Q: The target is a kinase from Clostridia, and the sequence shown may be only one domain of it. The binder is a 94-residue miniprotein. No laboratory binding measurement stands behind this discussion; the structures and every effect are computed.
Target sequence: MRLQTVQDALNQKNIRFEYTEEDGCGSLDFMFRGLKFHVWEYHDGVWGAETNIYEAGRSEDIEGDYEEKIAGEILSWPDMINN
Starting binder sequence: GRTFELKVINPPADVELALTAEEKIINGERVYVLTLTVNGKEFILEQPAESKNPYFDFGYDMVDAIRLVTGYNPVVDVTEKDDRVTFTVEFPDN

This is the structural model for those sequences.
């Protein structure tokens, strides 16, 4: 199972997600406050992820420390599940 | 300029949504002003064009407004292509 750092961040924020894996690449799809977000891994000579969590309405490719960067952004979100 | 579009997928029979948008200059700053109508009730949504996440903030506002008026829990996908921002609304609890 891949994207474990991002999954751990989502679990810490109590955000439900769907994990799928294809051709050795992991994909996360989830919702926060009713909006849809995704983190889709790719490997085309380098590891990276396409995600829409940083900018409204735009997906961008992140390489290098992408799991740490994406997890960091998710961890910065307000806690909306306080029940 | 920036255009805004609302798409609604398989809405419940008791839900009617409409969106209009304009861009204004308020105190020297560009502001997007969206009018969302939910079953006849209007919500004026304003976001500075240079704020961090204006389109996500509109999305959050739309979810809140629809939940308030209808009791449904919509899901909104916010996408941008060229100069068009699209809010695609679904009702999974329909």
């Amino acid at each position: 199972m891949r994207l474990q750092t991002v999954q751990d961040a989502l679990n810490q924020k109590n955000i439900r997600f769907e994990y799928t894996e294809e051709d050795g690449c992991g994909s996360l799809d989830f919702m926060f406050r009713g909006l849809k977000f995704h983190v889709w891994e790719y490997h085309d000579g380098v590891w990276g992820a396409e995600t829409n969590i940083y900018e409204a309405g735009r997906s961008e490719d992140i390489e290098g420390d992408y799991e740490e960067k994406i997890a960091g952004e998710i961890l910065s979100w307000p806690d909306m599940i306080n029940n | 300029g920036r255009t805004f579009e609302l798409k609604v997928i398989n809405p419940p029979a008791d839900v009617e949504l409409a969106l209009t948008a304009e861009e204004k200059i308020i105190n020297g700053e560009r502001v997007y002003v969206l009018t969302l109508t939910v079953n006849g009730k209007e919500f004026i949504l304003e976001q500075p064009a240079e704020s961090k996440n204006p389109y996500f903030d509109f999305g959050y506002d739309m979810v809140d407004a629809i939940r308030l008026v209808t009791g449904y829990n919509p899901v909104v996908d916010v996408t941008e292509k060229d100069d068009r921002v699209t809010f695609t609304v679904e009702f999974p609890d329909n």
Where does the binder sit?

A: On a site built from target strand residues Met31, Phe32, Leu35, Lys36 and Phe37, the loops Arg33-Gly34 and Ile53 to Arg58, and helix residues Glu73 and Ser76. It mixes greasy surface with charges of both signs. The binder meets it mainly with helix 1 and strand 5. In the starting model, binder Phe56 and Tyr60 on the helix pack around target Leu35, strand 5 pairs with the target through backbone hydrogen bonds, and binder Glu80 forms a salt bridge with target Arg58. Binder Arg2 lies near that same arginine. This design is the first baseline.

Q: Take Val76Thr, in the binder's strand 5. What does the valine do, and how does the variant fare?

A: Val76 shares backbone hydrogen bonds with target Gly34 and Lys36, while its side chain packs against target Leu35. The variant underperforms the baseline in silico, so valine stays. The model gives no reliable pose for Thr76, so its contacts cannot be read. A plausible reason is that threonine's hydroxyl is less at home beside leucine than a purely greasy side chain.

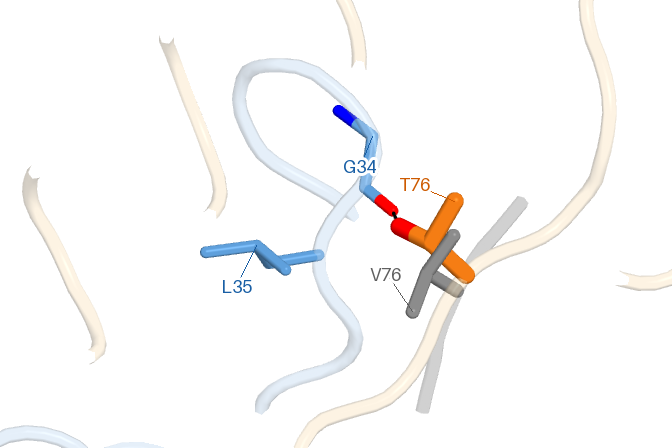
Close-up of binder Val76Thr with target Gly34 and Leu35, the old side chain in gray, the new one in orange and the target's residues in blue. Each close-up shows one of several predicted models, with close polar atoms joined by dashes; the text goes by what most predictions agree on, which may be fewer bonds.

Q: Next is Phe56Ala, on helix 1. What does that large ring touch?

A: Binder Phe56 packs on target Leu35, Phe37, Glu55 and Ala56. With alanine there, predicted affinity is far higher, and the variant becomes the new baseline. Ala56 only grazes target Leu35 and Ala56. Elsewhere, binder Lys52 gains a salt bridge with target Glu73 and binder Asp64 gains one with target Arg33, though Val78 no longer packs on Leu35. The small side chain may relieve crowding and let these charged pairs form.

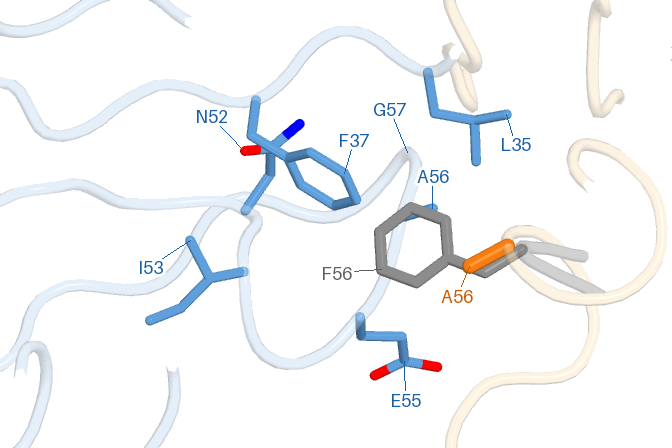
Binder Phe56Ala beside target Leu35, Phe37, Asn52, Ile53, Glu55, Ala56 and Gly57.

Q: What about a triple variant, Arg2Lys, Tyr60Met and Glu80Asp?

A: Arg2, in a loop, places like charge near target Arg58. Tyr60, on helix 1, packs on target Phe32, Arg33 and Leu35. Glu80, on strand 5, shares backbone hydrogen bonds with target Gly57, packs on Gly57 and Arg58, and forms a salt bridge with Arg58. Together the substitutions are computed to be strongly unfavorable, and the baseline is unchanged. No trustworthy pose emerges, so the loss cannot be assigned to one of them. Lysine keeps the positive charge near Arg58, so it offers no evident relief.

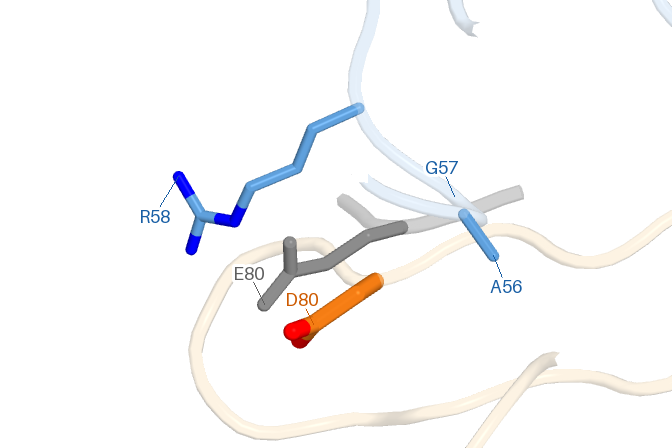
Binder Glu80Asp beside target Ala56, Gly57 and Arg58.

Q: Consider Lys52Met, Asn53Leu and Ala56Phe, where the loop runs into helix 1.

A: In the baseline, Lys52 holds its salt bridge with target Glu73. The Asn53 side chain hydrogen-bonds to the backbone of target Tyr54 and Ala56 and packs on Glu55, while binder Ala56 makes only light contact. The variant falls far below the baseline in silico and is set aside. Its interface is not confidently modelled. Methionine cannot replace lysine's charge, which may contribute, but the three effects are not separated.

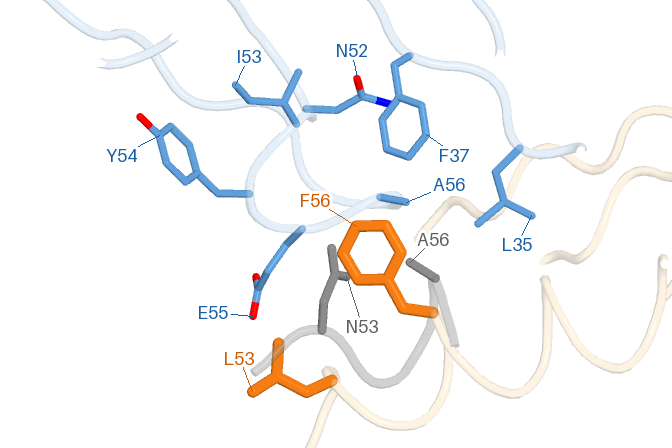
Binder Asn53Leu and Ala56Phe beside target Leu35, Phe37, Asn52, Ile53, Tyr54, Glu55 and Ala56.

Q: How does Lys52Arg combined with Val78Phe and Glu80Ser do?

A: Lys52 pairs with target Glu73. Val78, on strand 5, packs on target Ala56 and Gly57 and shares a backbone hydrogen bond with Gly57. Glu80 holds target Arg58. Predicted affinity is far lower, so all three original residues remain. Arg52 keeps the salt bridge with Glu73, but Phe78 shifts its packing to target Leu35, Phe37 and Asn52 and loses the hydrogen bond to Gly57. Ser80 merely brushes target Ala56, Arg58 and Ser59, and Asp64 loses its salt bridge with Arg33. Serine has no charge to offer Arg58, a likely part of the cost.

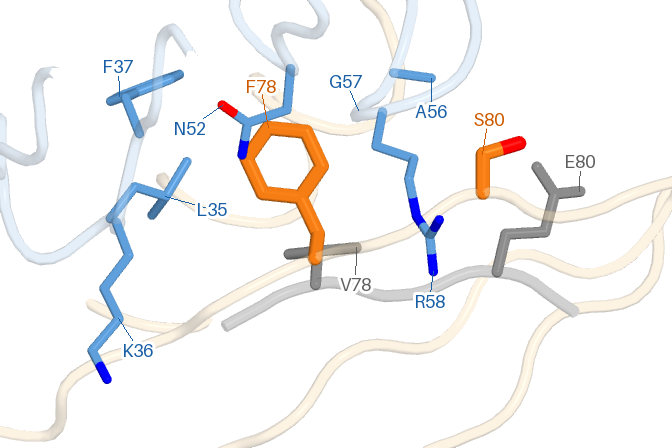
Binder Val78Phe and Glu80Ser beside target Leu35, Lys36, Phe37, Asn52, Ala56, Gly57 and Arg58.

Q: And Arg2Gln, Asn53Val and Thr79Tyr?

A: Arg2 still sits near target Arg58, Asn53 makes its side-chain hydrogen bonds to the backbone of target Tyr54 and Ala56, and Thr79, on strand 5, lightly touches target Gly57. This variant underperforms the baseline by a wide margin in silico and is not kept. The predicted interface is too uncertain to read. Valine cannot make asparagine's side-chain hydrogen bonds, which may matter, although the other two substitutions could also contribute.

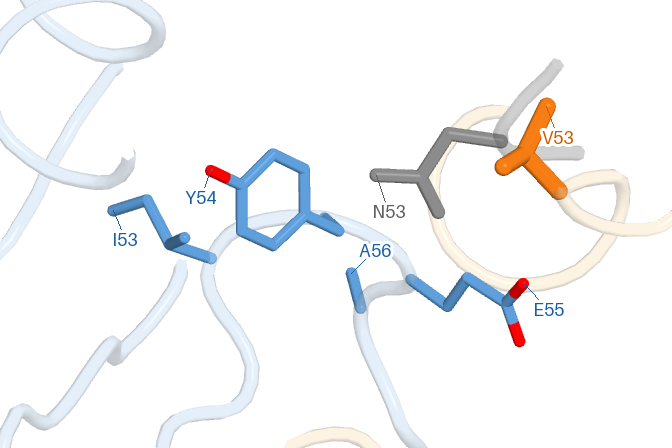
Binder Asn53Val beside target Ile53, Tyr54, Glu55 and Ala56.

Q: Now Tyr55Arg, Val78Ser and Glu80Ala. What is being replaced?

A: Tyr55, on helix 1, lightly touches target Ala56 and Arg58. Val78 packs on target Ala56 and Gly57, and Glu80 forms the salt bridge with Arg58. The set is computed to be highly unfavorable, leaving the baseline as it is. No dependable pose is available. One likely factor is charge: the variant adds a positive residue near Arg58 while removing the negative one that pairs with it.

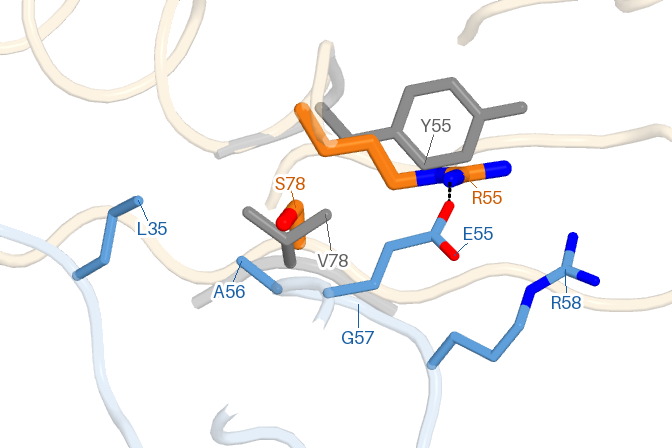
Binder Tyr55Arg and Val78Ser beside target Leu35, Glu55, Ala56, Gly57 and Arg58.

Q: Ala56Leu is a single substitution on helix 1. Does a mid-sized greasy side chain suit the spot?

A: The binder's Ala56 only skims target Leu35 and Ala56. Despite that apparent room, predicted affinity is far lower with leucine, and alanine stays. The model does not settle on a pose for Leu56. Since this is the only change, the penalty belongs to it, and side-chain bulk is the likeliest reason.

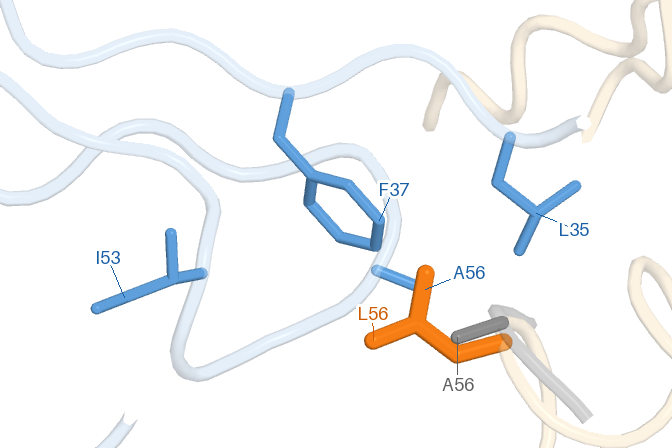
Binder Ala56Leu beside target Leu35, Phe37, Ile53 and Ala56.

Q: What if position 56 shrinks instead, with Ala56Gly, Val78Thr and Glu80Met?

A: Here the lightly touching Ala56, the strand valine against target Ala56 and Gly57, and the glutamate paired with target Arg58 all change. The variant underperforms by a large margin in silico, so none of the three is adopted. Its contacts cannot be read with confidence. Methionine loses the charge that pairs with Arg58, a probable contributor, but the separate effect of glycine is unknown.

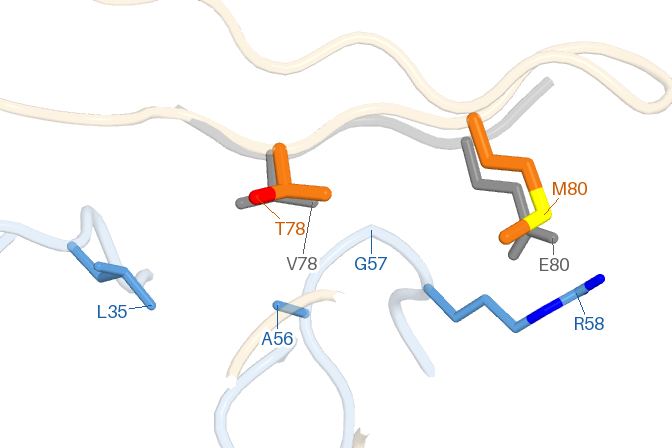
Binder Val78Thr and Glu80Met beside target Leu35, Ala56, Gly57 and Arg58.

Q: Tyr60Phe removes just one hydroxyl from helix 1. What does it do to the packing?

A: Tyr60 packs on target Phe32, Arg33 and Leu35. The substitution is computed to be strongly unfavorable, and tyrosine remains in the baseline. Yet Phe60 packs on the same three residues. Val78 even regains packing on Leu35, while Glu80 stops packing on Gly57. The listed contacts do not explain so large a drop; the missing polar hydroxyl is the obvious suspect, but no hydrogen bond from it appears in the model.

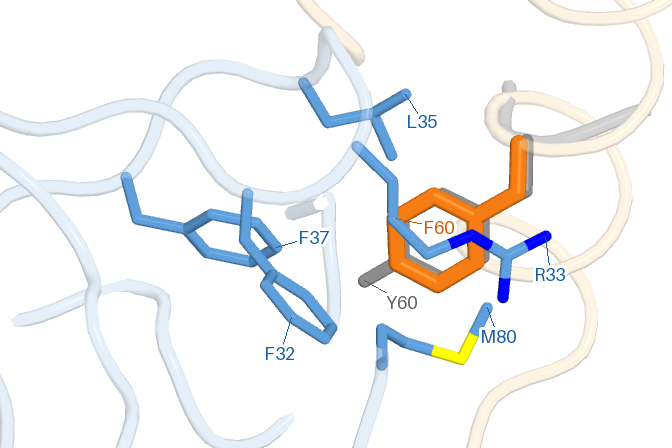
Binder Tyr60Phe beside target Phe32, Arg33, Leu35, Phe37 and Met80.

Q: How about Lys52Met, Asn53Glu and Tyr60Lys?

A: Lys52 has its salt bridge with target Glu73, Asn53 packs on target Glu55 and hydrogen-bonds to nearby backbone, and Tyr60 packs on Phe32, Arg33 and Leu35. Predicted affinity is far lower, and the baseline stands. The new side chains have no reliable placement. Charge offers a reasonable account: glutamate arrives near Glu55, and lysine near Arg33, but the shares are unresolved.

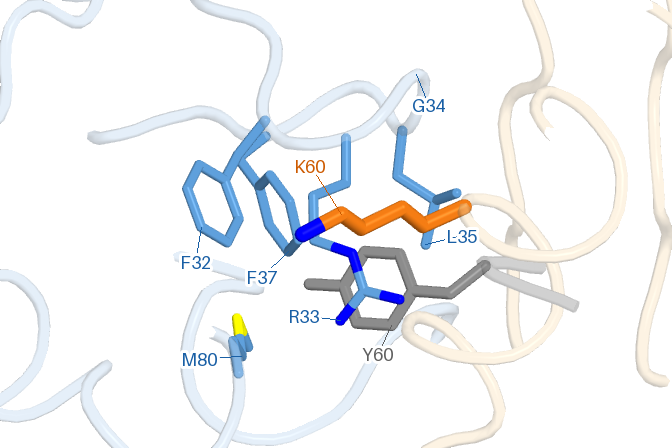
Binder Tyr60Lys, with the variant laid onto the earlier design's pose, beside target Phe32, Arg33, Gly34, Leu35, Phe37 and Met80.

Q: Then Lys52Arg, Tyr60Lys and Val76Ile?

A: The first replaces the partner of target Glu73, the second the ring against Phe32, Arg33 and Leu35, and the third a strand residue sharing backbone hydrogen bonds with Gly34 and Lys36. The combination trails the baseline badly in silico and is dropped. With no convincing pose, isoleucine at 76 cannot be judged alone. Lysine again puts positive charge near Arg33, a likely handicap.

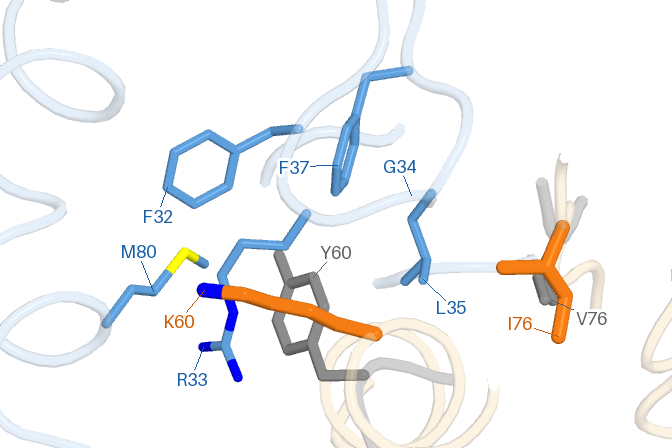
Binder Tyr60Lys and Val76Ile, with the variant laid onto the earlier design's pose, beside target Phe32, Arg33, Gly34, Leu35, Phe37 and Met80.

Q: What happens with Lys52Arg, Asn53Ser and Ala56Tyr?

A: These replace the Glu73 salt bridge partner, the asparagine bonded to the backbone of target Tyr54 and Ala56, and the small helix residue. The variant is computed to be far less favorable than the baseline, which is retained. Tyr56 gains a great deal: it packs on target Phe37 and Ile53 through Ala56, and its side chain hydrogen-bonds to the backbone of Asn52 through Ala56. Tyr55 also packs on target Ala56, and the Arg67 side chain hydrogen-bonds to the backbone of Asn83. But Arg52 and Ser53 make only faint contact, and the salt bridges to Glu73 and Arg33 vanish. Lost charge pairing may outweigh the added contacts.

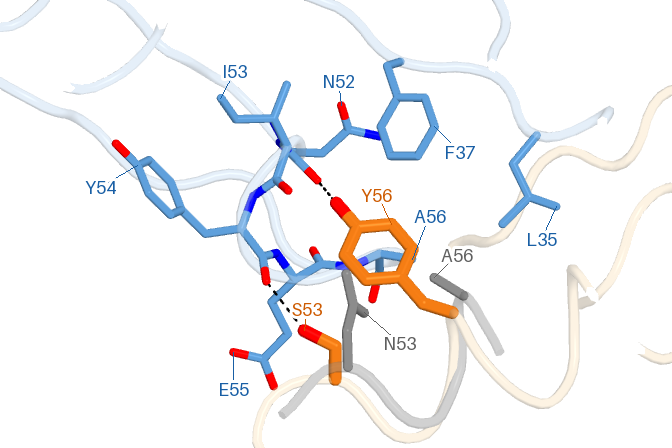
Binder Asn53Ser and Ala56Tyr beside target Leu35, Phe37, Asn52, Ile53, Tyr54, Glu55 and Ala56.

Q: Next come Asn27Asp, Tyr55Phe and Val78Ile.

A: Asn27, in a loop, has no steady target contact. Tyr55 brushes target Ala56 and Arg58, and Val78 packs on Ala56 and Gly57. This variant outperforms the baseline in silico, so all three substitutions carry forward. Ile78 keeps the backbone hydrogen bond to Gly57 and adds packing on Leu35; Phe55 lightly touches Ala56, and Asp27 touches nothing steadily. Isoleucine's larger greasy surface may help, but the gain belongs to the set.

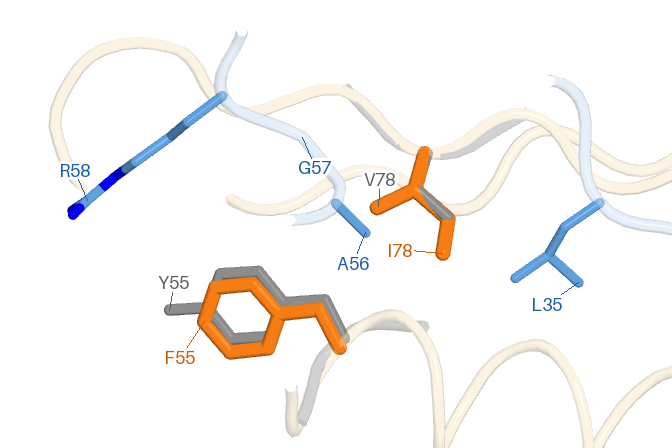
Binder Tyr55Phe and Val78Ile beside target Leu35, Ala56, Gly57 and Arg58.

Q: And Arg2Ile, Leu45Ile and Phe58Ile?

A: Arg2 places its positive charge near target Arg58. Leu45, on strand 4, and Phe58, on helix 1, have no steady target contact. Predicted affinity is higher with the three together, and they join the baseline. Ile2 lightly touches Arg58, Val76 regains packing on Leu35, and Glu80 no longer packs on Gly57. Removing like charge near Arg58 is a sensible explanation, though the other two substitutions are not ruled out.

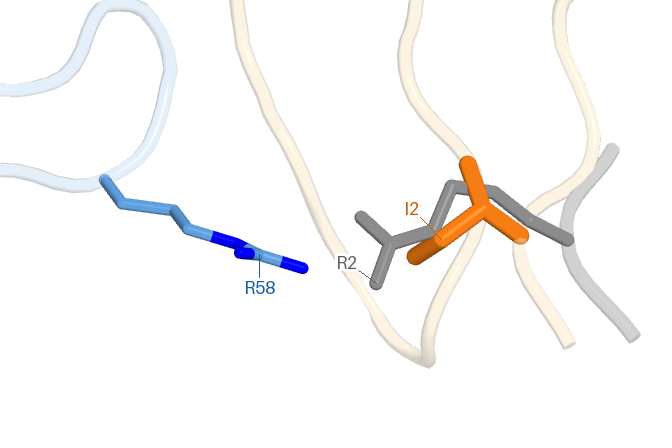
Binder Arg2Ile beside target Arg58.

Q: Ala56Ile returns to the small helix position. What does the branched side chain find?

A: Alanine there still makes only light contact with target Leu35 and Ala56. The variant underperforms the new baseline in silico, so alanine is kept. Ile56 does pack on Leu35, Phe37, Glu55 and Ala56; Pro54 and Phe55 pack on Glu55, and Phe55's backbone hydrogen-bonds to it. In exchange, Asn53 loses its packing on Glu55 and its hydrogen bond to the backbone of Ala56. Extra bulk probably disturbs the neighboring loop's polar contacts.

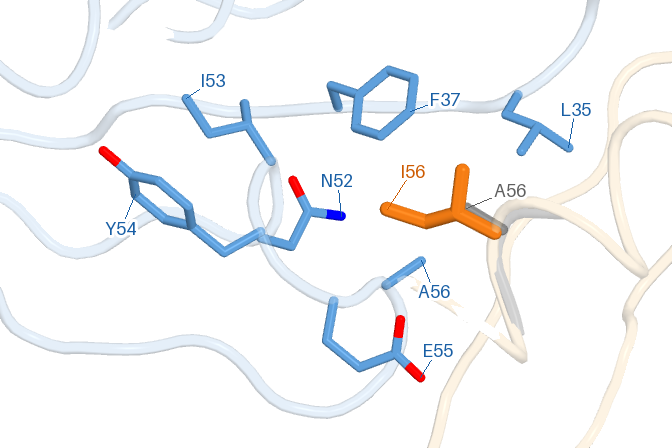
Binder Ala56Ile beside target Leu35, Phe37, Asn52, Ile53, Tyr54, Glu55 and Ala56.

Q: What of Ile2Glu, Asp64Glu and Ile78Ser?

A: Ile2 grazes target Arg58, Asp64 on helix 1 forms a salt bridge with Arg33, and Ile78 packs on Leu35, Ala56 and Gly57. The trio is computed to be strongly unfavorable and leaves the baseline untouched. Its pose is not dependable. Small, polar serine gives up isoleucine's greasy surface, a likely loss, but the two glutamates cannot be assessed separately.

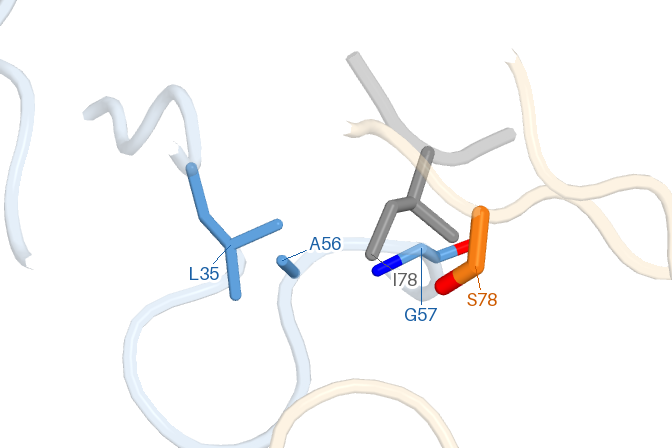
Binder Ile78Ser beside target Leu35, Ala56 and Gly57.

Q: And Ala56Arg, a long charged side chain at that helix position?

A: It replaces the alanine that skims target Leu35 and Ala56. Predicted affinity is far lower, and the substitution is rejected. Arg56 packs on Phe37 and Ala56, its side chain hydrogen-bonds to the backbone of Ile53, and it forms a salt bridge with Glu73. Its backbone and that of Phe55 hydrogen-bond to Glu55, on which Phe55 also packs. However, Lys52 loses its own bridge to Glu73, and Asn53 loses contacts with Glu55 and Ala56. The arginine seems to replace existing polar contacts as much as add to them.

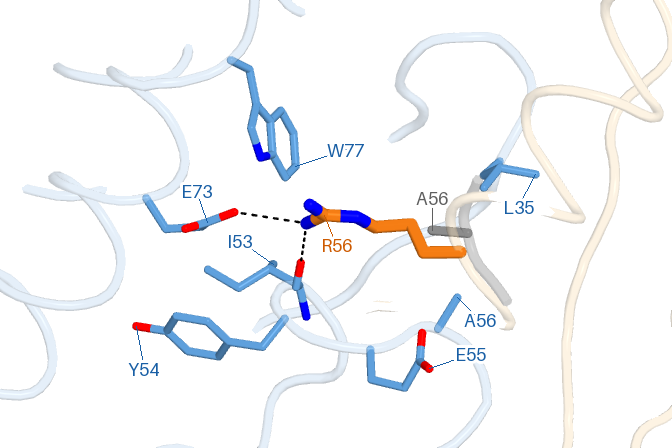
Binder Ala56Arg beside target Leu35, Ile53, Tyr54, Glu55, Ala56, Glu73 and Trp77.

Q: Which design is the overall best?

A: The baseline carrying Arg2Ile, Asn27Asp, Leu45Ile, Tyr55Phe, Phe56Ala, Phe58Ile and Val78Ile. Its predicted affinity is far higher than the starting design's, and its modelled interface is confident.
Final binder sequence: GITFELKVINPPADVELALTAEEKIIDGERVYVLTLTVNGKEFIIEQPAESKNPFADIGYDMVDAIRLVTGYNPVVDITEKDDRVTFTVEFPDN

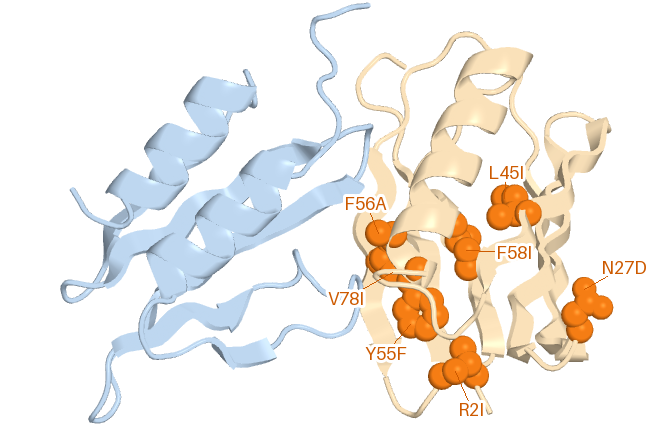
The whole final complex, with the target in pale blue, the binder in pale orange and the side chains that differ from the start as orange spheres.

Q: What does this target want from a binder?

A: The predictions favor a small residue at binder position 56: alanine beats phenylalanine, leucine, isoleucine and arginine in single substitutions, even when the larger side chain makes more contacts. At position 60 they favor tyrosine against Phe32, Arg33 and Leu35, since even phenylalanine costs a lot. On strand 5, position 76 wants valine rather than threonine, and position 78 appears to want a greasy, branched side chain, with isoleucine present in the best design.

Charge placement matters too. The best model pairs Lys52 with Glu73, Asp64 with Arg33 and Glu80 with Arg58, while Asn53 hydrogen-bonds to the target's loop backbone. Every set that alters one of these residues does far worse, but always alongside other substitutions, so keeping them is prudent rather than proven. Near Arg58, the predictions lean toward an uncharged Ile2 over arginine and toward Phe55, again from grouped changes. The things to avoid are bulk at position 56, added positive charge near Arg33 or Arg58, and the assumption that more contacts mean a better binder.